Student: The target is large ribosomal subunit protein bL17 from the Patescibacteria group.

Target sequence: MRHRKKKIVLDRKKAPRVALLKNLACQLILYEKIKTTAGKARVLRPLVEKLISRGKIGTLASRRLVASRLPIKSAVKKVFEVLGPRYKERPGGYLRIIKLNPRQGDGAKMALIEFV

Starting minibinder: PPPLPELTDENEPEAFFRVLGRAMESLVERGLDEEGEGSEEERDREARRVVDAPFSPAGMQEARDEVAREALAEAQAQQQ

The predicted pose of the binder on its target:
């Protein structure tokens, strides 16, 4: 089910990484604060900020919405009904990243990403 | 109230999420979701640029065309 991808290079390790980014973006929207690696936080910030900026325009979720993928649908709903209105008067910069101590085990650089 | 707008770039969540998926694929392809070369500032700027590129008017229109082609193909298959 997860192999339906179109890329210049169909590489298997890209699909799990894209799926992880989708899940992290949804979790960030739903919980408004997540801990993850610094690399993931770096890419999540512009992605989620793009979503919030579109949510300020409104009405996006009402047409041709693909039903029943609950985390994504709930995240889309929250973007348009809660987060967009919340940041309506802010021109950008809806998220901040706070460095955390490296993760035990592999020493990964960690970060907290959260809405301001 | 008037009916919701037709499939347009401002009202097409399916097209929007395809473009978001393309942005995620581009970030992964460039390794921007992992540690890499360059300063944090340079990699942050590159990540922002890579995210913005697929959301261009041309990128959004391509996604809309894909959605429309899939909808047409589904309708034709249902006639079988």
């Amino acid at each position: 089910m997860r192999h339906r991808k179109k890329k210049i290079v169909l590489d298997r390790k890209k699909a799990p990484r894209v799926a992880l980014l989708k899940n992290l973006a949804c979790q960030l929207i739903l919980y408004e604060k997540i801990k993850t690696t610094a690399g993931k936080a770096r890419v999540l910030r512009p992605l989620v900020e793009k979503l919030i900026s579109r949510g300020k325009i409104g009405t996006l979720a009402s047409r041709r919405l693909v039903a029943s993928r609950l985390p994504i649908k709930s995240a889309v709903k929250k973007v348009f009904e809660v987060l967009g209105p919340r940041y309506k008067e802010r021109p950008g910069g809806y998220l901040r990243i706070i460095k955390l101590n490296p993760r035990q085990g592999d020493g990964a650089k960690m970060a907290l990403i959260e809405f301001v | 109230p008037p009916p919701l707008p037709e499939l347009t770039d401002e009202n097409e969540p399916e097209a929007f999420f395809r473009v978001l998926g393309r942005a995620m694929e581009s970030l992964v392809e460039r390794g921007l979701d992992e540690e890499g070369e360059g300063s944090e500032e340079e990699r942050d700027r590159e990540a922002r640029r890579v995210v913005d590129a697929p959301f261009s008017p041309a990128g959004m229109q391509e996604a809309r065309d894909e959605v429309a082609r899939e909808a047409l193909a589904e309708a034709q298959a249902q006639q079988q």

Every structure and effect we discuss comes from computer prediction, not measurement.

What does L27F do to the binder?

Tutor: It is predicted to impair binding. Leu27, in the binder's first helix, lies against the target's Val43 and Leu47. Phenylalanine keeps both contacts and reaches target Leu21, but the binder shifts position. The ring may be too bulky for this hydrophobic patch, so an extra contact need not mean a better fit. The starting design remains the parent, our best design so far.

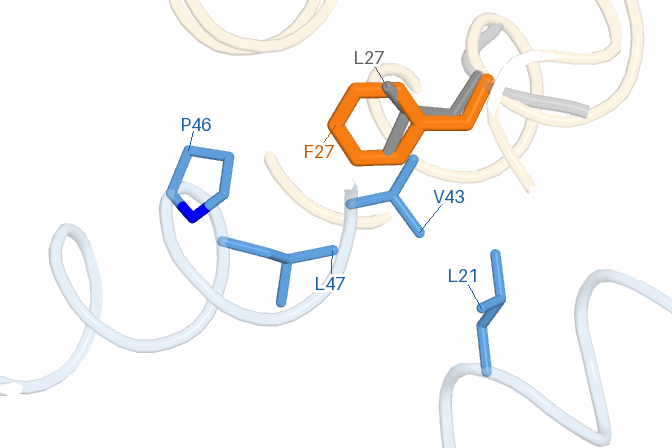
L27F near target Leu21, Val43, Pro46 and Leu47, with the old side chain in gray, the new one in orange and target residues in blue. These views use one predicted model apiece and draw its polar contacts as dashes; the text follows the consensus of the predictions, so the two can differ.

Student: What about R48Q+D52S?

Tutor: Predicted binding is about the same. In the binder's second helix, Arg48 and Asp52 form salt bridges with the target's Glu49 and Lys50, respectively. Both bridges go, leaving Gln48 just grazing target Pro46 and Ser52 grazing Lys50. However, Arg48 also sits near the target's positive Arg45, so relief of that repulsion may offset the losses. We keep the parent.

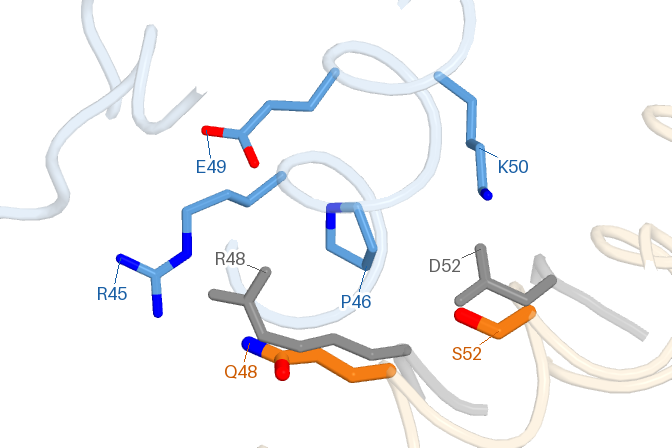
R48Q+D52S with target Arg45, Pro46, Glu49 and Lys50.

Student: How does D44P fare?

Tutor: This mutant is predicted to bind much more weakly. Binder Asp44 forms a salt bridge with target Arg45 from within the second helix. Proline removes the charge and cannot donate the backbone hydrogen bond a helix relies on. Either could matter, but the mutant's placement on the target is too uncertain to read contacts from. The mutation is dropped.

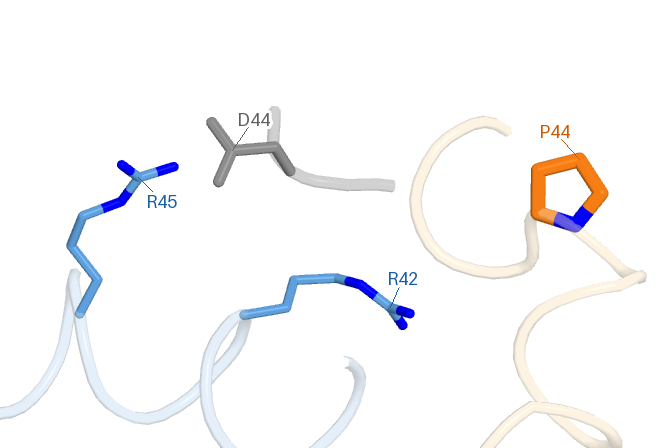
D44P laid onto the parent's pose, beside target Arg42 and Arg45.

Student: And E40Q, in the same helix?

Tutor: The modelled interaction is essentially unchanged. Binder Glu40 pairs with target Lys99, whereas neutral glutamine only brushes target Lys109. Meanwhile, binder Asp44 switches its salt bridge from target Arg45 to Arg42. The Lys99 pairing appears dispensable, perhaps because this basic surface offers alternative partners. The parent stays.

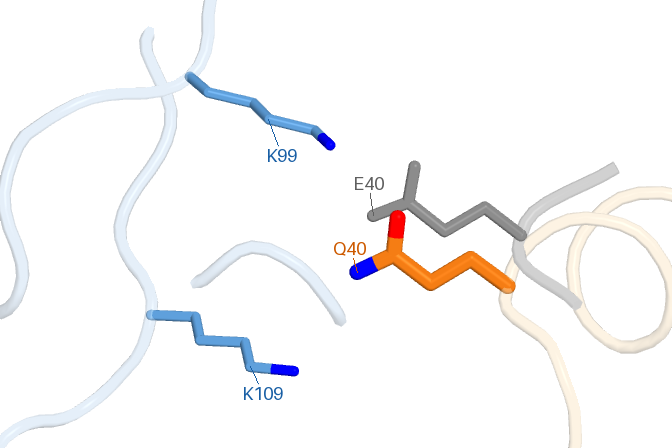
E40Q with target Lys99 and Lys109.

Student: What happens with P13L?

Tutor: It is predicted to improve binding. Pro13, in the binder's first helix, touches the target's Ala61 and Leu65. Leucine instead reaches target Phe80, and binder Phe16 gains a contact with target Lys50. The longer hydrophobic side chain plausibly fills this end of the interface better, and leucine also suits a helix better than proline. This mutant becomes the parent.

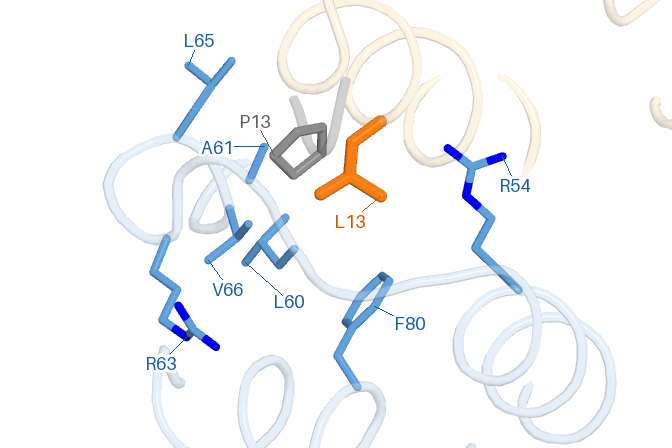
P13L among target residues including Ala61, Leu65 and Phe80.

Student: What is the effect of F55I?

Tutor: The modelled interaction gets weaker. Phe55, in a binder loop, rests against target Lys50, and so does isoleucine, so the contacts alone don't explain the loss. One possibility is that a broad aromatic ring covers lysine's long side chain better than a branched group can. Phe55 stays.

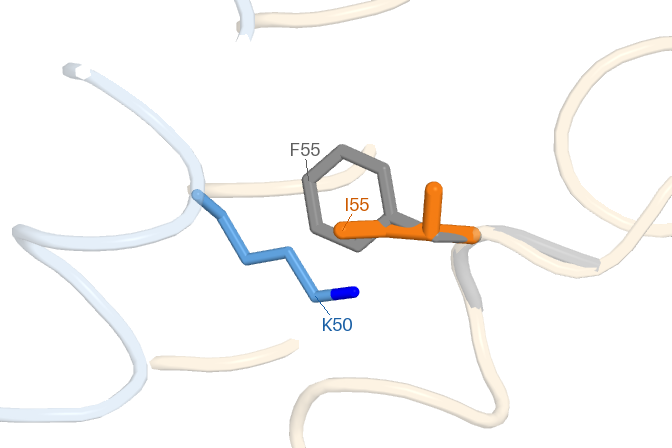
F55I beside target Lys50.

Student: How about F16V+M24I?

Tutor: Together they are predicted to diminish binding. Both sit in the binder's first helix. Phe16 lies against the target's Lys50, Leu51 and Arg54, while the smaller valine touches Val76 and Phe80 instead. Ile24 keeps methionine's contacts with target Lys22 and Leu47 and adds Val18 and Leu21, but binder Leu27 loses touch with Leu47. Losing the ring may be costly, though we can't separate the two mutations. Neither is kept.

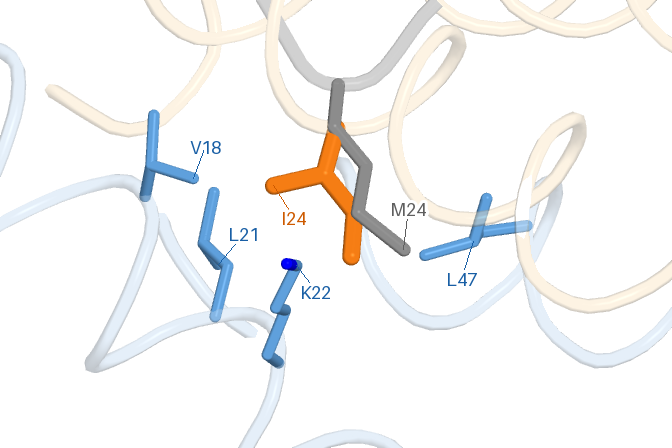
M24I with target Val18, Leu21, Lys22 and Leu47.

Student: What comes of D9P+E25M?

Tutor: This mutant is predicted to bind more tightly. Near the start of the binder's first helix, Asp9 contacts target Ala61, which proline hardly touches. Further along, Glu25 only grazes target Val18, whereas methionine lies against both Val18 and Lys14. A flexible nonpolar side chain should suit valine and the hydrocarbon stem of lysine, and proline is often tolerated where a helix begins. Either mutation could be responsible, and both join P13L in the new parent.

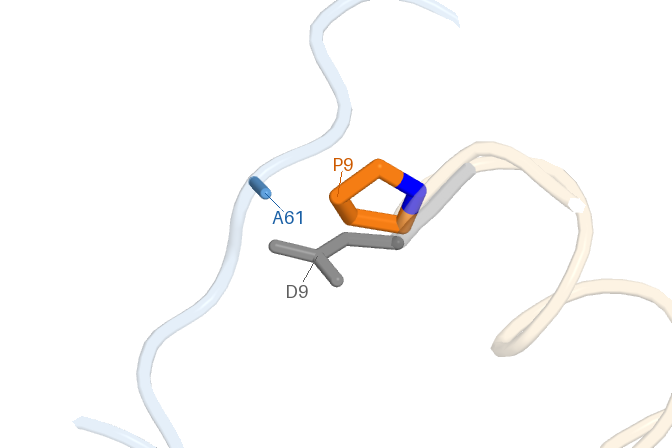
D9P next to target Ala61.

Student: What does D33Y do?

Tutor: Binding is predicted to be weaker. Asp33, in the loop between the binder's first two helices, forms salt bridges with the target's Arg17 and Lys40, along with backbone hydrogen bonds to Lys40. Tyrosine touches target Lys40 and Val43 but makes none of those bonds. Binder Val28 and Glu34 also lose their polar links to Arg17. A small acid seems to organize this network in a way a neutral ring cannot, so Asp33 stays.

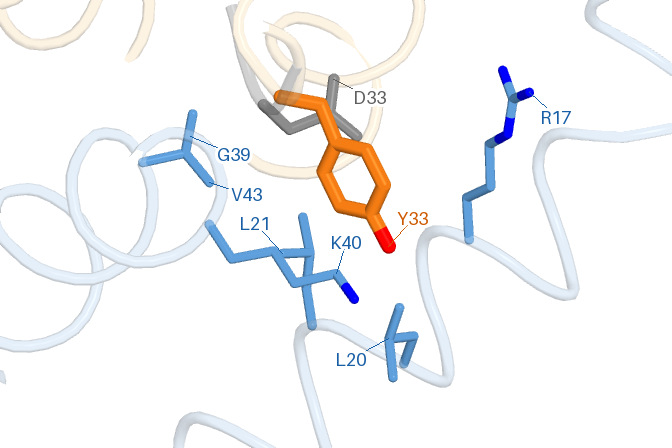
D33Y among target residues including Arg17, Lys40 and Val43.

Student: And F16E+V28T?

Tutor: The pair is predicted to impair binding severely. Binder Glu16 gains a salt bridge with target Arg54 but gives up phenylalanine's contact with Leu51, which binder Phe17 also loses. Thr28 preserves valine's backbone hydrogen bond to target Arg17 but no longer touches Lys14 or Val18. Both mutations put polar groups where nonpolar ones fit, and the new bridge apparently cannot compensate. We can't apportion the loss between them, and the parent stands.

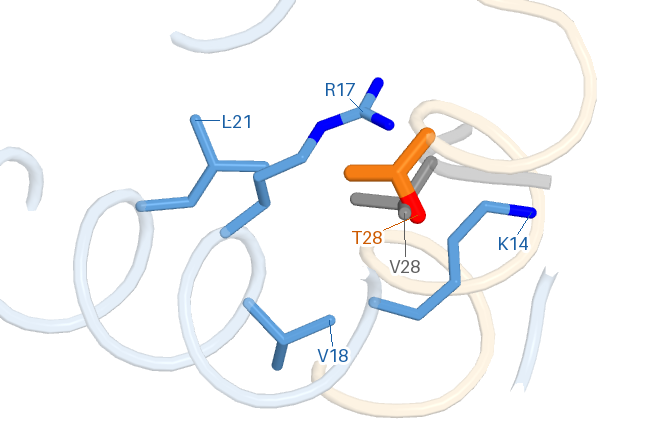
V28T with target Lys14, Arg17, Val18 and Leu21.

Student: What about L27K?

Tutor: The modelled interaction gets much weaker. Lysine still touches the target's Val43 and Leu47, but brings a positive charge to a hydrophobic patch on an already basic surface. Binder Asp33 also loses its salt bridge and a hydrogen bond to target Lys40. Taken with L27F, this suggests that both the size and the nonpolar character of leucine matter. Leu27 stays.

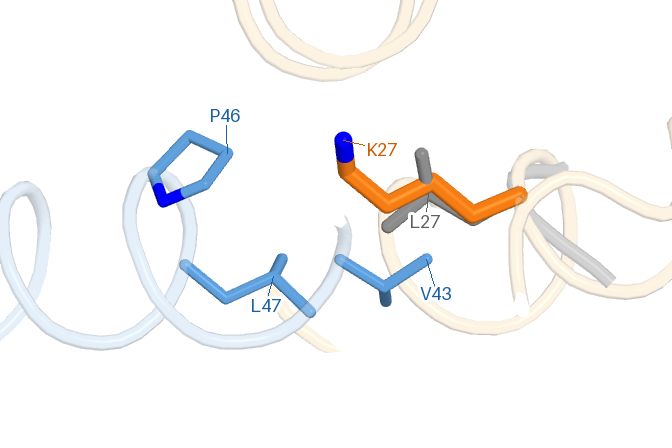
L27K with target Val43, Pro46 and Leu47.

Student: How does V28I+D33W fare?

Tutor: It is predicted to bind more weakly. Binder Ile28 reaches target Leu21 but loses valine's contact with Lys14 and the backbone hydrogen bond to Arg17. Trp33 spreads across the target's Arg17, Leu20, Leu21 and Lys40 without aspartate's salt bridges or hydrogen bonds. That echoes D33Y, although isoleucine may contribute to the loss too. Both are dropped.

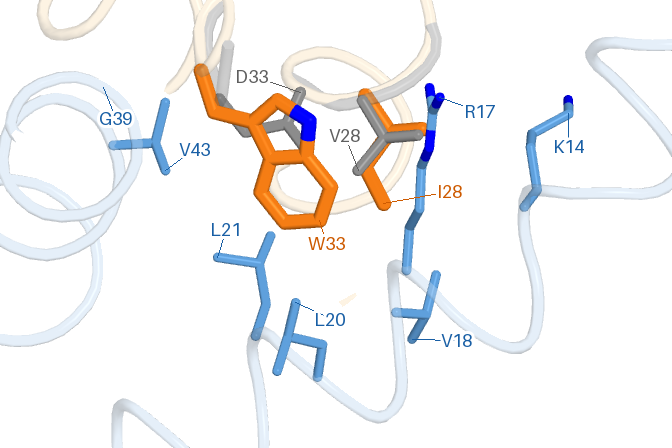
V28I+D33W among target residues including Lys14, Arg17, Val18, Leu20 and Leu21.

Student: What happens with L20F?

Tutor: There is no clear change in predicted binding. Leu20, in the binder's first helix, touches target Leu51, and phenylalanine contacts both Leu51 and Leu47. This spot seems to have room for a larger hydrophobic group without rewarding it. The parent keeps leucine.

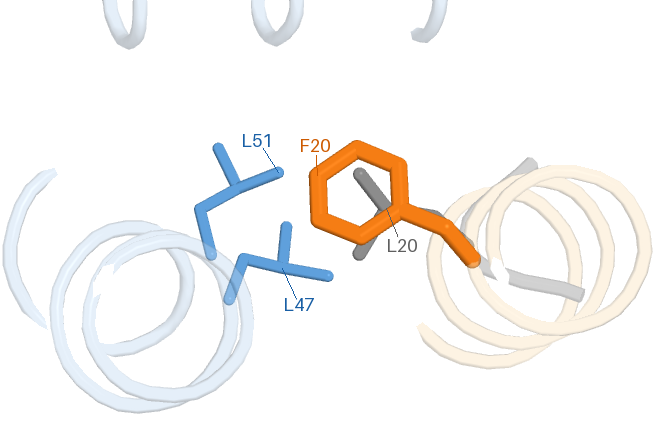
L20F with target Leu47 and Leu51.

Student: What is the effect of V51Y?

Tutor: It is predicted to diminish binding sharply. Val51, in the binder's second helix, nestles against the target's Pro46, Leu47 and Lys50. Tyrosine keeps those contacts and adds a hydrogen bond to the backbone of Leu47. Elsewhere, though, binder Phe17 loses target Val76, binder Leu27 loses Leu47, and binder Asp33 loses its salt bridge with target Lys40. The large ring probably props the surfaces apart, so Val51 stays.

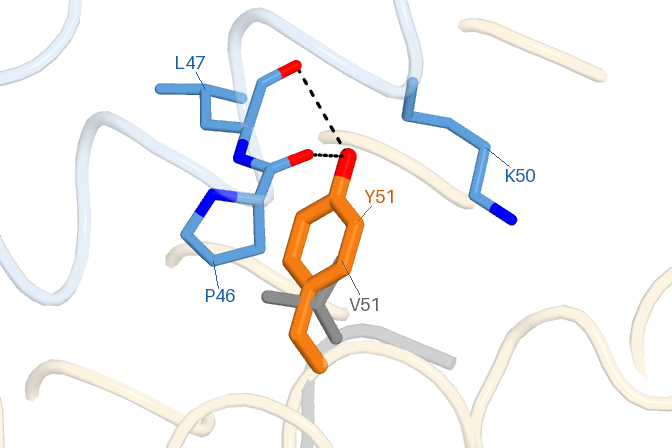
V51Y with target Pro46, Leu47 and Lys50.

Student: How about E35R+F55H?

Tutor: Predicted binding is far weaker, and the binder adopts a different pose. Glu35, in the binder's connecting loop, touches target Lys109 and hydrogen-bonds to its backbone, whereas arginine contacts target Gly107 instead. Binder His55 leaves target Lys50 and only skims Pro46. Reversing a charge near a lysine could hurt, as could replacing Phe55, but the rearrangement makes either explanation tentative. Neither mutation is kept.

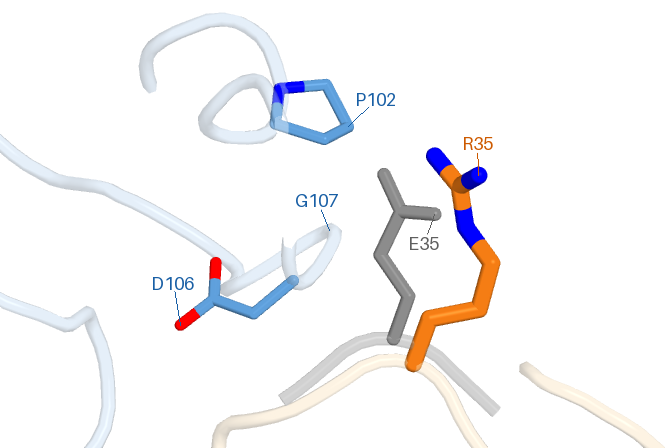
E35R with the parent laid onto the new pose, near target Pro102, Asp106 and Gly107.

Student: What does V28Y do?

Tutor: It is predicted to impair binding. Binder Val28 fits against the target's Lys14, Arg17 and Val18. Tyrosine touches Arg17, Leu20 and Leu21 on the target instead, and the backbone hydrogen bond to Arg17 disappears. Binder Asp33 also loses its salt bridge to Arg17, so the ring may crowd that network. Like threonine and isoleucine here, it gives up the Lys14 contact. The parent is unchanged.

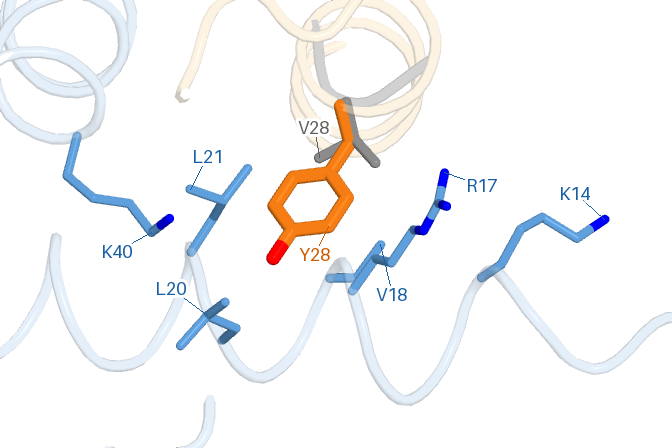
V28Y among target residues including Lys14, Arg17, Val18, Leu20 and Leu21.

Student: Which design is best overall?

Tutor: The one carrying D9P+P13L+E25M, which is predicted to bind much more tightly than the starting design, with a confidently modelled interface.

Its sequence is: PPPLPELTPENELEAFFRVLGRAMMSLVERGLDEEGEGSEEERDREARRVVDAPFSPAGMQEARDEVAREALAEAQAQQQ

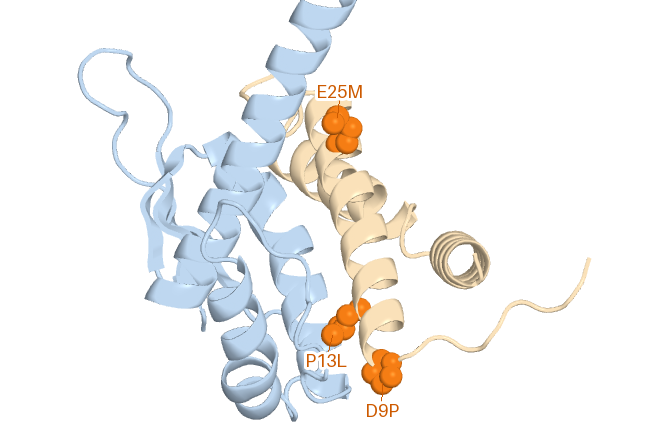
The final complex, with the target in pale blue, the binder in pale orange and side chains that differ from the start as orange spheres.

Student: What does this target want from a binder?

Tutor: The predictions favor a well-fitted hydrophobic face with acidic residues beside it. On the binder's first helix, Leu13, Phe16, Phe17 and Leu20 together cover the target's Leu51, Leu65, Val76 and Phe80. Binder Met24, Met25, Leu27 and Val28 continue that face across target Val18, Val43 and Leu47. Leucine at 13 is favored over proline, while methionine at 25 and proline at 9 are supported only as a pair.

Size matters as well. The predictions prefer leucine at binder position 27, compact valines at 28 and 51, and phenylalanine at 55, while position 20 accepts leucine or phenylalanine.

For the target's basic patch, they favor binder Asp33 bridging Arg17 and Lys40. Binder Glu34 and Asp44 add salt bridges to target Arg17, Arg42 and Arg45, whereas the binder's charges at 40, and at 48 and 52 together, appear replaceable.

They argue against aromatic rings at binder positions 27, 28, 33 and 51, lysine at 27 and proline at 44. Less certainly, since these changes come in pairs, they disfavor polar groups at 16 and 28 and a positive charge at 35. Throughout, a new contact seems worth little if it disturbs the existing packing or the network around Asp33.